# Mutating a minibinder against a SnoaL-like domain-containing protein

A methionine projected from a helix of the target, a SnoaL-like domain-containing protein, offering a flexible, nonpolar side chain to a 66-residue minibinder. All structures here were computer models, and all effects on binding were predicted from them rather than measured.

Target sequence: MTTQTAQTGQTADLALPGADRPLPDAGLRAARERVVLGHAMAQATGDVDGVLAAFPRGVVYRVLPFEEQPLVRPDQIRGYLEEMARAFPDMEHGVSVVHHTADALILEGTVAGTQAADWRGIPSRGRRMEVPVAVFFHFDGDILVDETIYYDHATAARQLA

Starting binder: KFKINVKIDVDPELDHDNVSFFESLLEVAEELAAAGDPDLVVTLTVEQTGPDDAALLVKFRPDLDA

Predicted starting complex, target first:
Amino acid sequence: MTTQTAQTGQTADLALPGADRPLPDAGLRAARERVVLGHAMAQATGDVDGVLAAFPRGVVYRVLPFEEQPLVRPDQIRGYLEEMARAFPDMEHGVSVVHHTADALILEGTVAGTQAADWRGIPSRGRRMEVPVAVFFHFDGDILVDETIYYDHATAARQLA
Amino acid sequence: KFKINVKIDVDPELDHDNVSFFESLLEVAEELAAAGDPDLVVTLTVEQTGPDDAALLVKFRPDLDA
Repeated sequence: MTTQTAQTGQTADLALPGADRPLPDAGLRAARERVVLGHAMAQATGDVDGVLAAFPRGVVYRVLPFEEQPLVRPDQIRGYLEEMARAFPDMEHGVSVVHHTADALILEGTVAGTQAADWRGIPSRGRRMEVPVAVFFHFDGDILVDETIYYDHATAARQLA
Repeated sequence: KFKINVKIDVDPELDHDNVSFFESLLEVAEELAAAGDPDLVVTLTVEQTGPDDAALLVKFRPDLDA
């Protein structure tokens, strides 16, 4: 006989996973920032080898909401960078907020560019977009494990229409 | 053809993640300038917005005039 006994008045522990983990010290923050900045500059210049080199354990690169599956092969990274360079040859990346957590470096900012080719089902009308983005870089120590980019595709589509 | 525009207006003793990131970016930028010539334009600003707060603006784009 298993009668469910209600425990009235007792609240579950509200501690979130990872809430007690220490923030990185100054040395680890600097090491992570150098990895992220080297990677970001490789990306901005279309340097595929530089983008891949940021991931010593193999690239895992997510772009949401558009690419539901992560990019995990060099040819996928090359294709993505080539697509973005064709569609927005003047693309500008902006960073305005940096967060350090125990195992992530998070950037908030914008991406902007003038559309020069059809992109993600949107015909090119030569219009400019400027949309918010958040980028999550997950680390094991100073080793970059994966990168996830969240961008506002709905706003981009409305601006480019 | 590495181009950088820099503005810094913070208390140098301020301990803030945006200031730390700005300093890391300057170090990486100096290394890139010394090592080669990526076709990149960087704008980098950090400004104090309160006693314990700073605003960061970093922008980078390809240098299309190269």

That methionine, Met41, met binder Leu32 and Leu40. The binder's helix also covered target Leu37 and formed salt bridges with Arg29 and Arg34, while its third strand made backbone hydrogen bonds to target His93 and Val95. Each trial mutated the best design so far.

## Trial 1: D17H, E31Q, V58Y

Binder Asp17 and Glu31 paired with target Arg29 and Arg34, respectively, and Val58 bonded to the backbone of target Val95. The variant was flagged as probably looser than the start, which was retained. No reliable pose emerged. Lost charges or crowding by tyrosine could have been responsible.

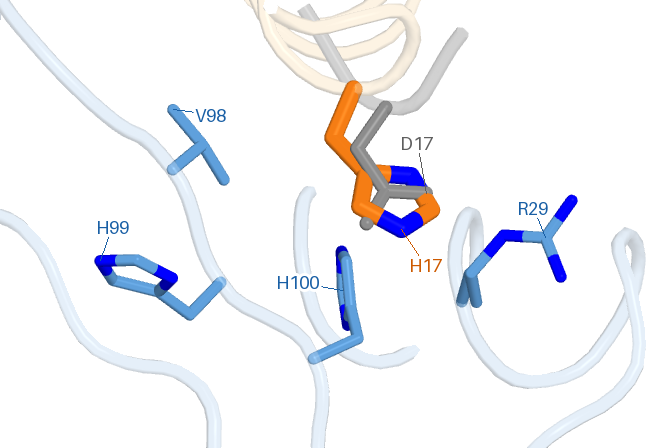
D17H is shown near target Arg29, Val98, His99 and His100, with the old side chain gray, the new one orange and target residues blue. The close-ups each come from a single predicted structure, whose polar contacts are dashed; the text follows the consensus of the predictions, so the two can differ.

## Trial 2: K3G, L57D, F60I

Binder Lys3 had no steady contact, Leu57 grazed target Val95, and Phe60 bonded to the backbone of target His93. In predicted binding, the variant far outperformed the start and became the best design so far.

Ile60 kept the backbone bond and added packing against target Met41. Elsewhere, binder Asp15 gained a salt bridge to target Arg29, while Lys59 lost one to target Glu92. Isoleucine suits strands and may have fitted the methionine better, although its contribution was not isolated.

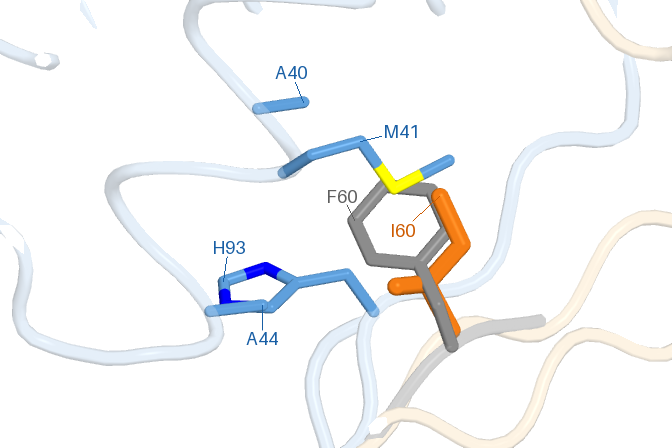
F60I is shown with target Ala40, Met41, Ala44 and His93.

## Trial 3: S24Y, L56I, P62Q

Binder Ser24 hydrogen-bonded to target Glu33, while Leu56 and Pro62 rested on target Ser96 and Asp90. Engineered into the best design so far, these mutations greatly loosened predicted binding and were dropped. The complex could not be modelled confidently. Tyrosine may have been too large for serine's place between the helices.

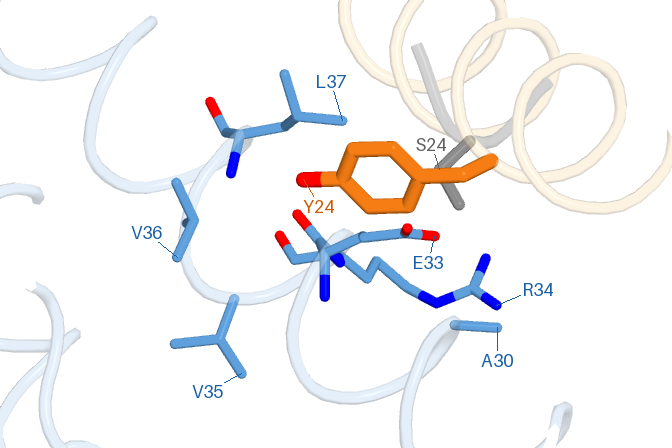
S24Y is overlaid on the earlier pose, near target Ala30, Glu33, Arg34 and Leu37.

## Trial 4: D15Y, L40V, R61W

Binder Asp15 and Arg61 formed salt bridges with target Arg29 and Glu92, and Leu40 touched target Met41, Ala44 and Thr45. This form was predicted to perform far worse than the best design so far and was discarded. Its placement was uncertain, but removing charge pairs while shortening a packing side chain plausibly cost support.

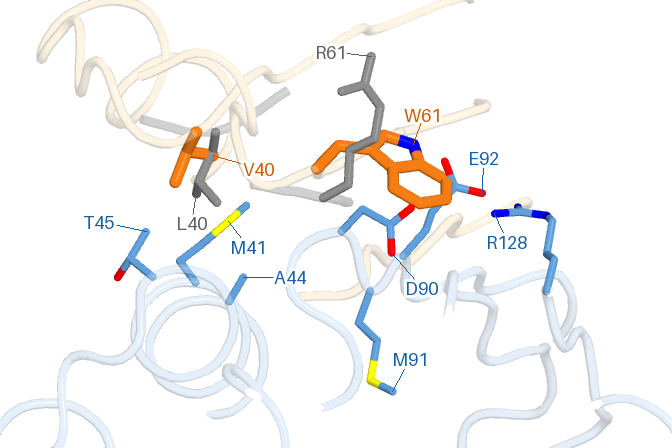
L40V and R61W are overlaid on the earlier pose, near target Met41, Ala44, Thr45 and Glu92.

## Trial 5: D57W, I60N, R61Y

On the binder's third strand, Asp57 brushed target Val95, Ile60 engaged target Met41 and His93, and Arg61 paired with target Glu92. The variant was set aside as probably much looser than the best design so far.

The pose shifted, leaving none of the new residues in steady contact, and binder Phe2 and Ile4 met the target helix. Asparagine, polar and poorly suited to strands, may have helped undo the strand pairing.

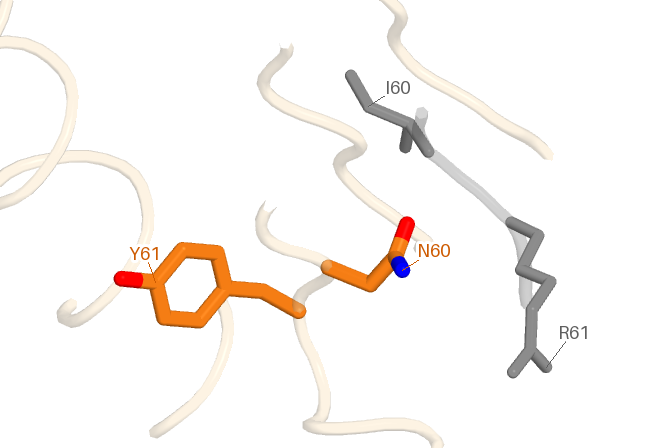
I60N and R61Y are shown with the old binder laid onto the new pose and no target residue close enough to draw.

## Trial 6: E27Q, L56V

Binder Glu27 formed a salt bridge with target Arg34, and Leu56 lay against target Ser96. The variant's computed binding fell far short of the best design so far, and it was dropped. No dependable pose was found. Though conservative, the mutations removed a charge and shortened a side chain, and either could have mattered.

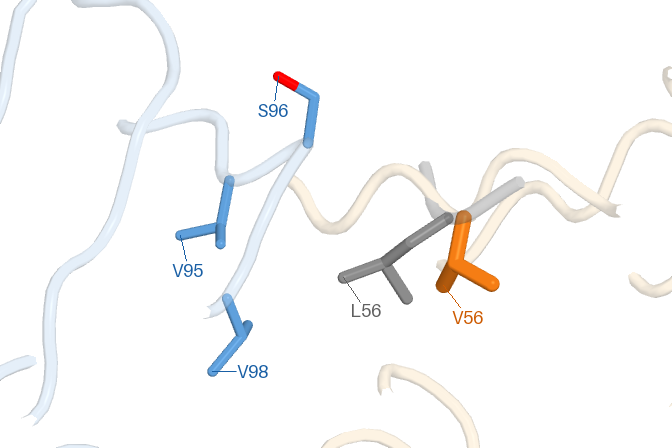
L56V is shown with target Val95, Ser96 and Val98.

## Trial 7: E27A, D57N

These mutations neutralized binder Glu27, the partner of target Arg34, and Asp57, which skimmed target Val95. Together they sharply weakened predicted binding and were not kept. Without a credible pose, the loss of the salt bridge could not be separated from effects on the strand.

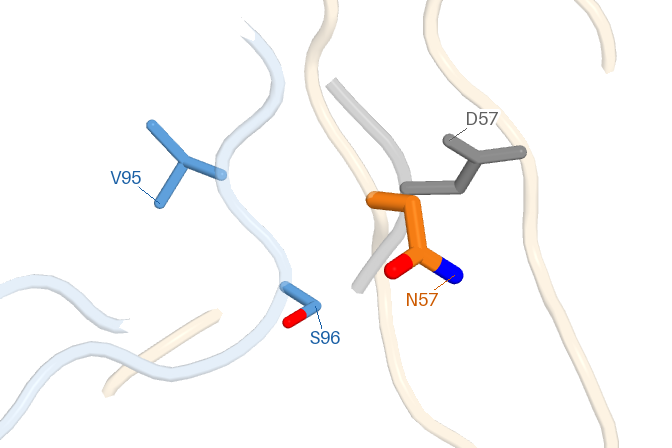
D57N is shown beside target Val95 and Ser96.

## Trial 8: D17P, L25A

In the binder helix, Asp17 touched target Val98, His99 and His100, hydrogen-bonding to the last, and Leu25 met target Leu37. This form was predicted to perform far better than the best design so far and replaced it.

Pro17 made no steady contact, and polar links including the salt bridge to target Arg29 disappeared. Ala25 still touched target Leu37, while binder Val28 gained packing against target Arg34 and Met41. Alanine may have let the helices settle together, and proline may have steadied the start of the binder helix.

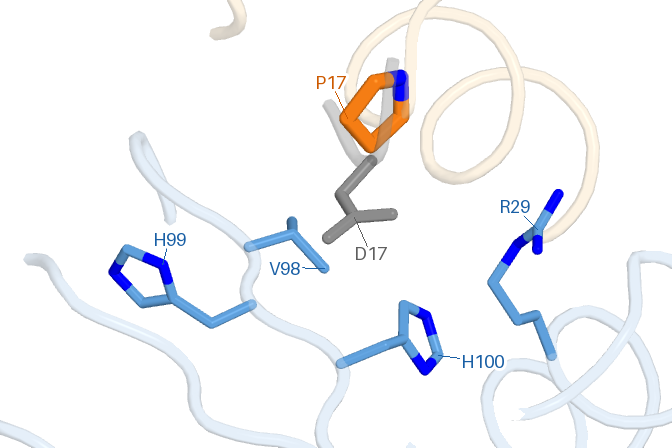
D17P is shown with target Arg29, Val98, His99 and His100.

## Trial 9: F21M, A25D, V42F

Binder Phe21 nestled among target Glu33, Leu37, Val95, Val98 and Leu107, while Ala25 and Val42 touched target Leu37 and Met41. The variant was flagged as probably far looser than the best design so far and dropped. Its pose was unresolved. Aspartate beside leucine was one likely liability, since burying a charge is costly.

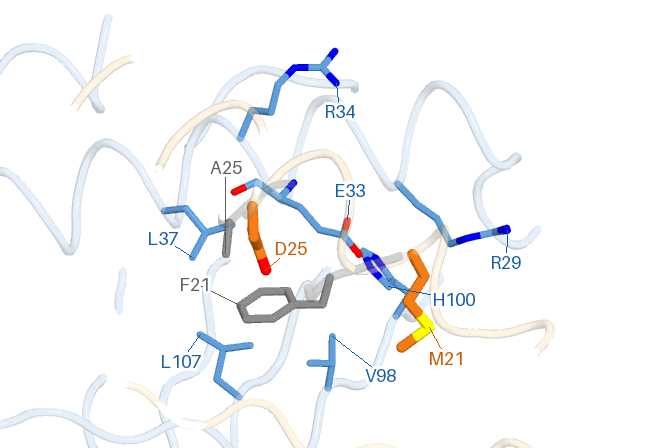
F21M and A25D are overlaid on the earlier pose, near target Glu33, Leu37, Val98 and Leu107.

## Trial 10: E27I, L56Y

Binder Glu27 still paired with target Arg34, and Leu56 touched target Ser96. In modelled binding, the variant greatly underperformed the best design so far and was discarded. It had no trustworthy pose. Every variant replacing Leu56 fared poorly, suggesting a shape requirement, although each carried other mutations.

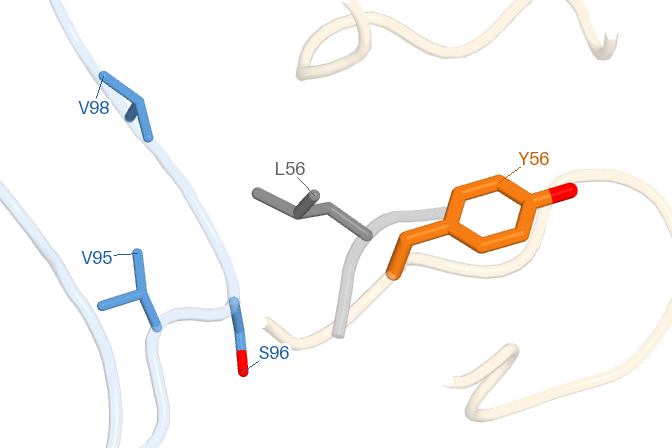
L56Y is shown with target Val95, Ser96 and Val98.

## Trial 11: F21V, D57I, V58R

Binder Phe21 occupied the patch around target Leu37, Asp57 grazed target Val95, and Val58 bonded to that valine's backbone. Introduced into the best design so far, the mutations greatly loosened predicted binding and were abandoned. No convincing complex emerged. Valine may have underfilled the patch, or arginine may have disturbed the paired strands.

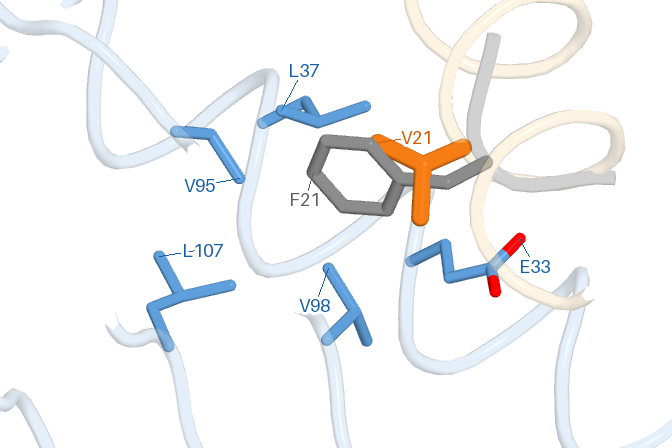
F21V is shown with target Glu33, Leu37, Val95, Val98 and Leu107.

## Trial 12: F21Y, V58E, L64F

Binder Phe21 and Val58, with those same contacts, changed alongside Leu64, which leaned on target Pro89 and Asp90. This form was expected to bind far worse than the best design so far and was dropped. Its position was uncertain. A new hydroxyl or carboxylate in largely nonpolar surroundings offered a possible explanation.

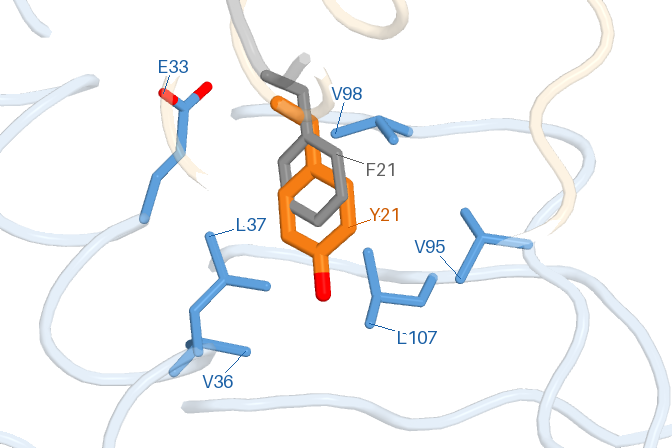
F21Y is shown with target Glu33, Val36, Leu37, Val95, Val98 and Leu107.

## Trial 13: F2V, G3K, V6A

Phe2, Gly3 and Val6, in the binder's first strand, had no steady target contact, and G3K restored the starting lysine. The variant was flagged as probably tighter than the best design so far and was carried forward.

The new residues also lacked steady contacts, but binder Pro38 now reached target Thr45. The contacts did not clearly explain the gain, which may have come from adjustments within the binder's fold.

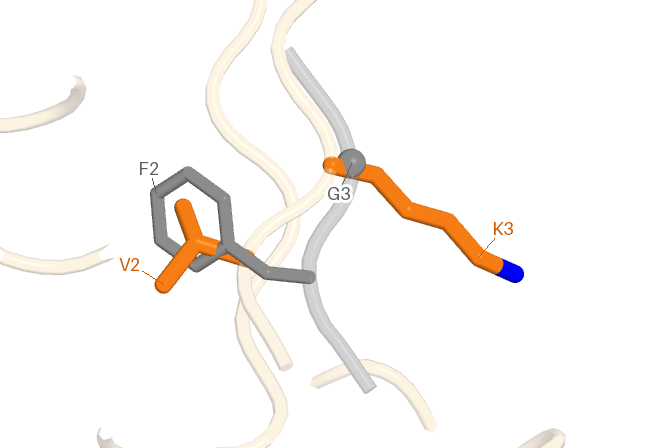
F2V and G3K are shown with no target residue close enough to draw.

## Trial 14: E27Y, R61F

Binder Glu27 and Arg61 formed salt bridges with target Arg34 and Glu92. The variant's predicted binding roughly paralleled that of the best design so far, which stayed in place.

Each ring packed against the former charge partner, and binder Ser20 gained a hydrogen bond to target Glu33. Neither salt bridge therefore seemed indispensable, perhaps because aromatic packing compensated.

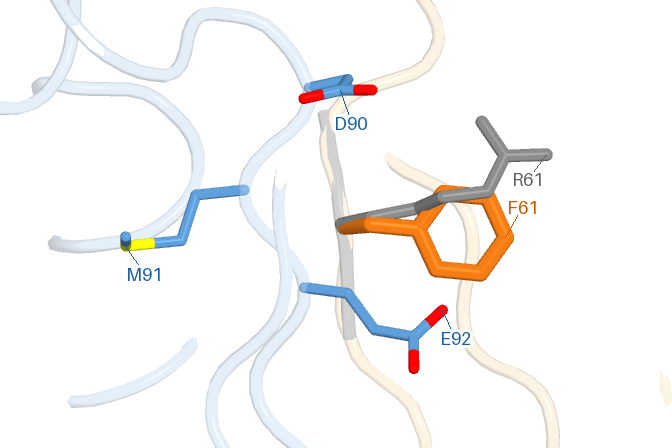
R61F is shown with target Asp90, Met91 and Glu92.

## Trial 15: N18S, A25T

Binder Asn18 lightly brushed target Ser96 and Val98, and Ala25 touched target Leu37. Engineered into the best design so far, the mutations approximately preserved predicted binding and were not adopted. Ser18 had no steady contact, while Thr25 still met the leucine, suggesting room for a modest side chain.

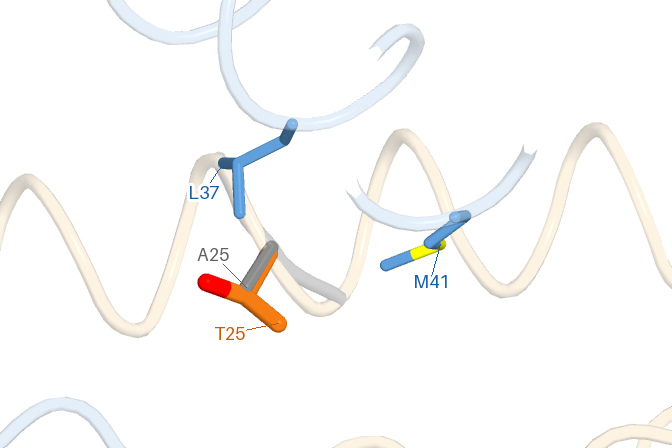
A25T is shown with target Leu37 and Met41.

## Trial 16: F21M, A25Y, I60T

Binder Phe21 and Ala25 shared target Leu37, and Ile60 engaged target Met41 and His93. This form was computed to perform far worse than the best design so far and was discarded. It could not be placed reliably. Crowding by Tyr25, or poorer nonpolar packing by Met21 and Thr60, could have contributed.

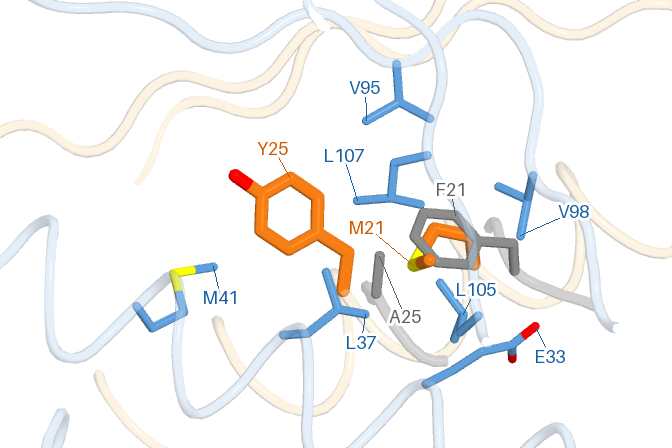
F21M and A25Y are shown with target Leu37, Met41, Val95, Val98 and Leu107.

## Trial 17: E27Y, V58S, R61K

Binder Glu27 and Arg61 paired with target Arg34 and Glu92, and Val58 bonded to target Val95. The variant was set aside as probably much looser than the best design so far. No firm pose emerged. Because E27Y had been tolerated alongside R61F, and lysine kept the positive charge, suspicion fell on V58S. Serine favors strands less than valine and may have supported the backbone pairing poorly.

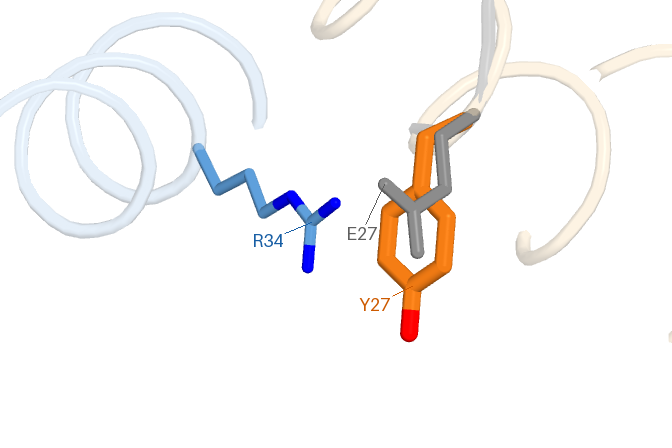
E27Y is shown beside target Arg34.

## The resulting design: F2V, V6A, D17P, L25A, L57D, F60I

The trial 13 variant was best overall, with a confidently modelled interface and predicted binding far better than the start.

Final binder: KVKINAKIDVDPELDHPNVSFFESALEVAEELAAAGDPDLVVTLTVEQTGPDDAALDVKIRPDLDA

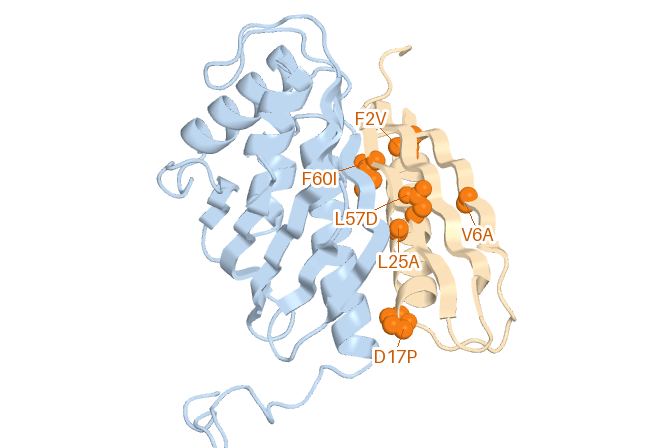
The final complex is shown with the target pale blue, the binder pale orange and side chains differing from the start as orange spheres.

## What the predictions favored

The predictions favored close nonpolar packing around target Leu37 and Met41. On the binder, that meant phenylalanine at 21, a small residue such as alanine or threonine at 25, and aliphatic side chains at 28, 29, 32, 40, 42 and 60. Strand-forming Val58 and Ile60 carried the backbone pairing with target Val95 and His93.

At the polar rim, binder Ser24 met target Glu33, binder Glu27 and Glu31 met target Arg34, and binder Arg61 met target Glu92. Aromatic residues at 27 and 61, introduced together, served about as well.

The predictions disfavored variants that replaced binder Phe21, Leu56 or Val58, put bulk at 24, put bulk or charge at 25, or made position 60 polar. Since every trial combined mutations, these preferences for individual positions remained inferences.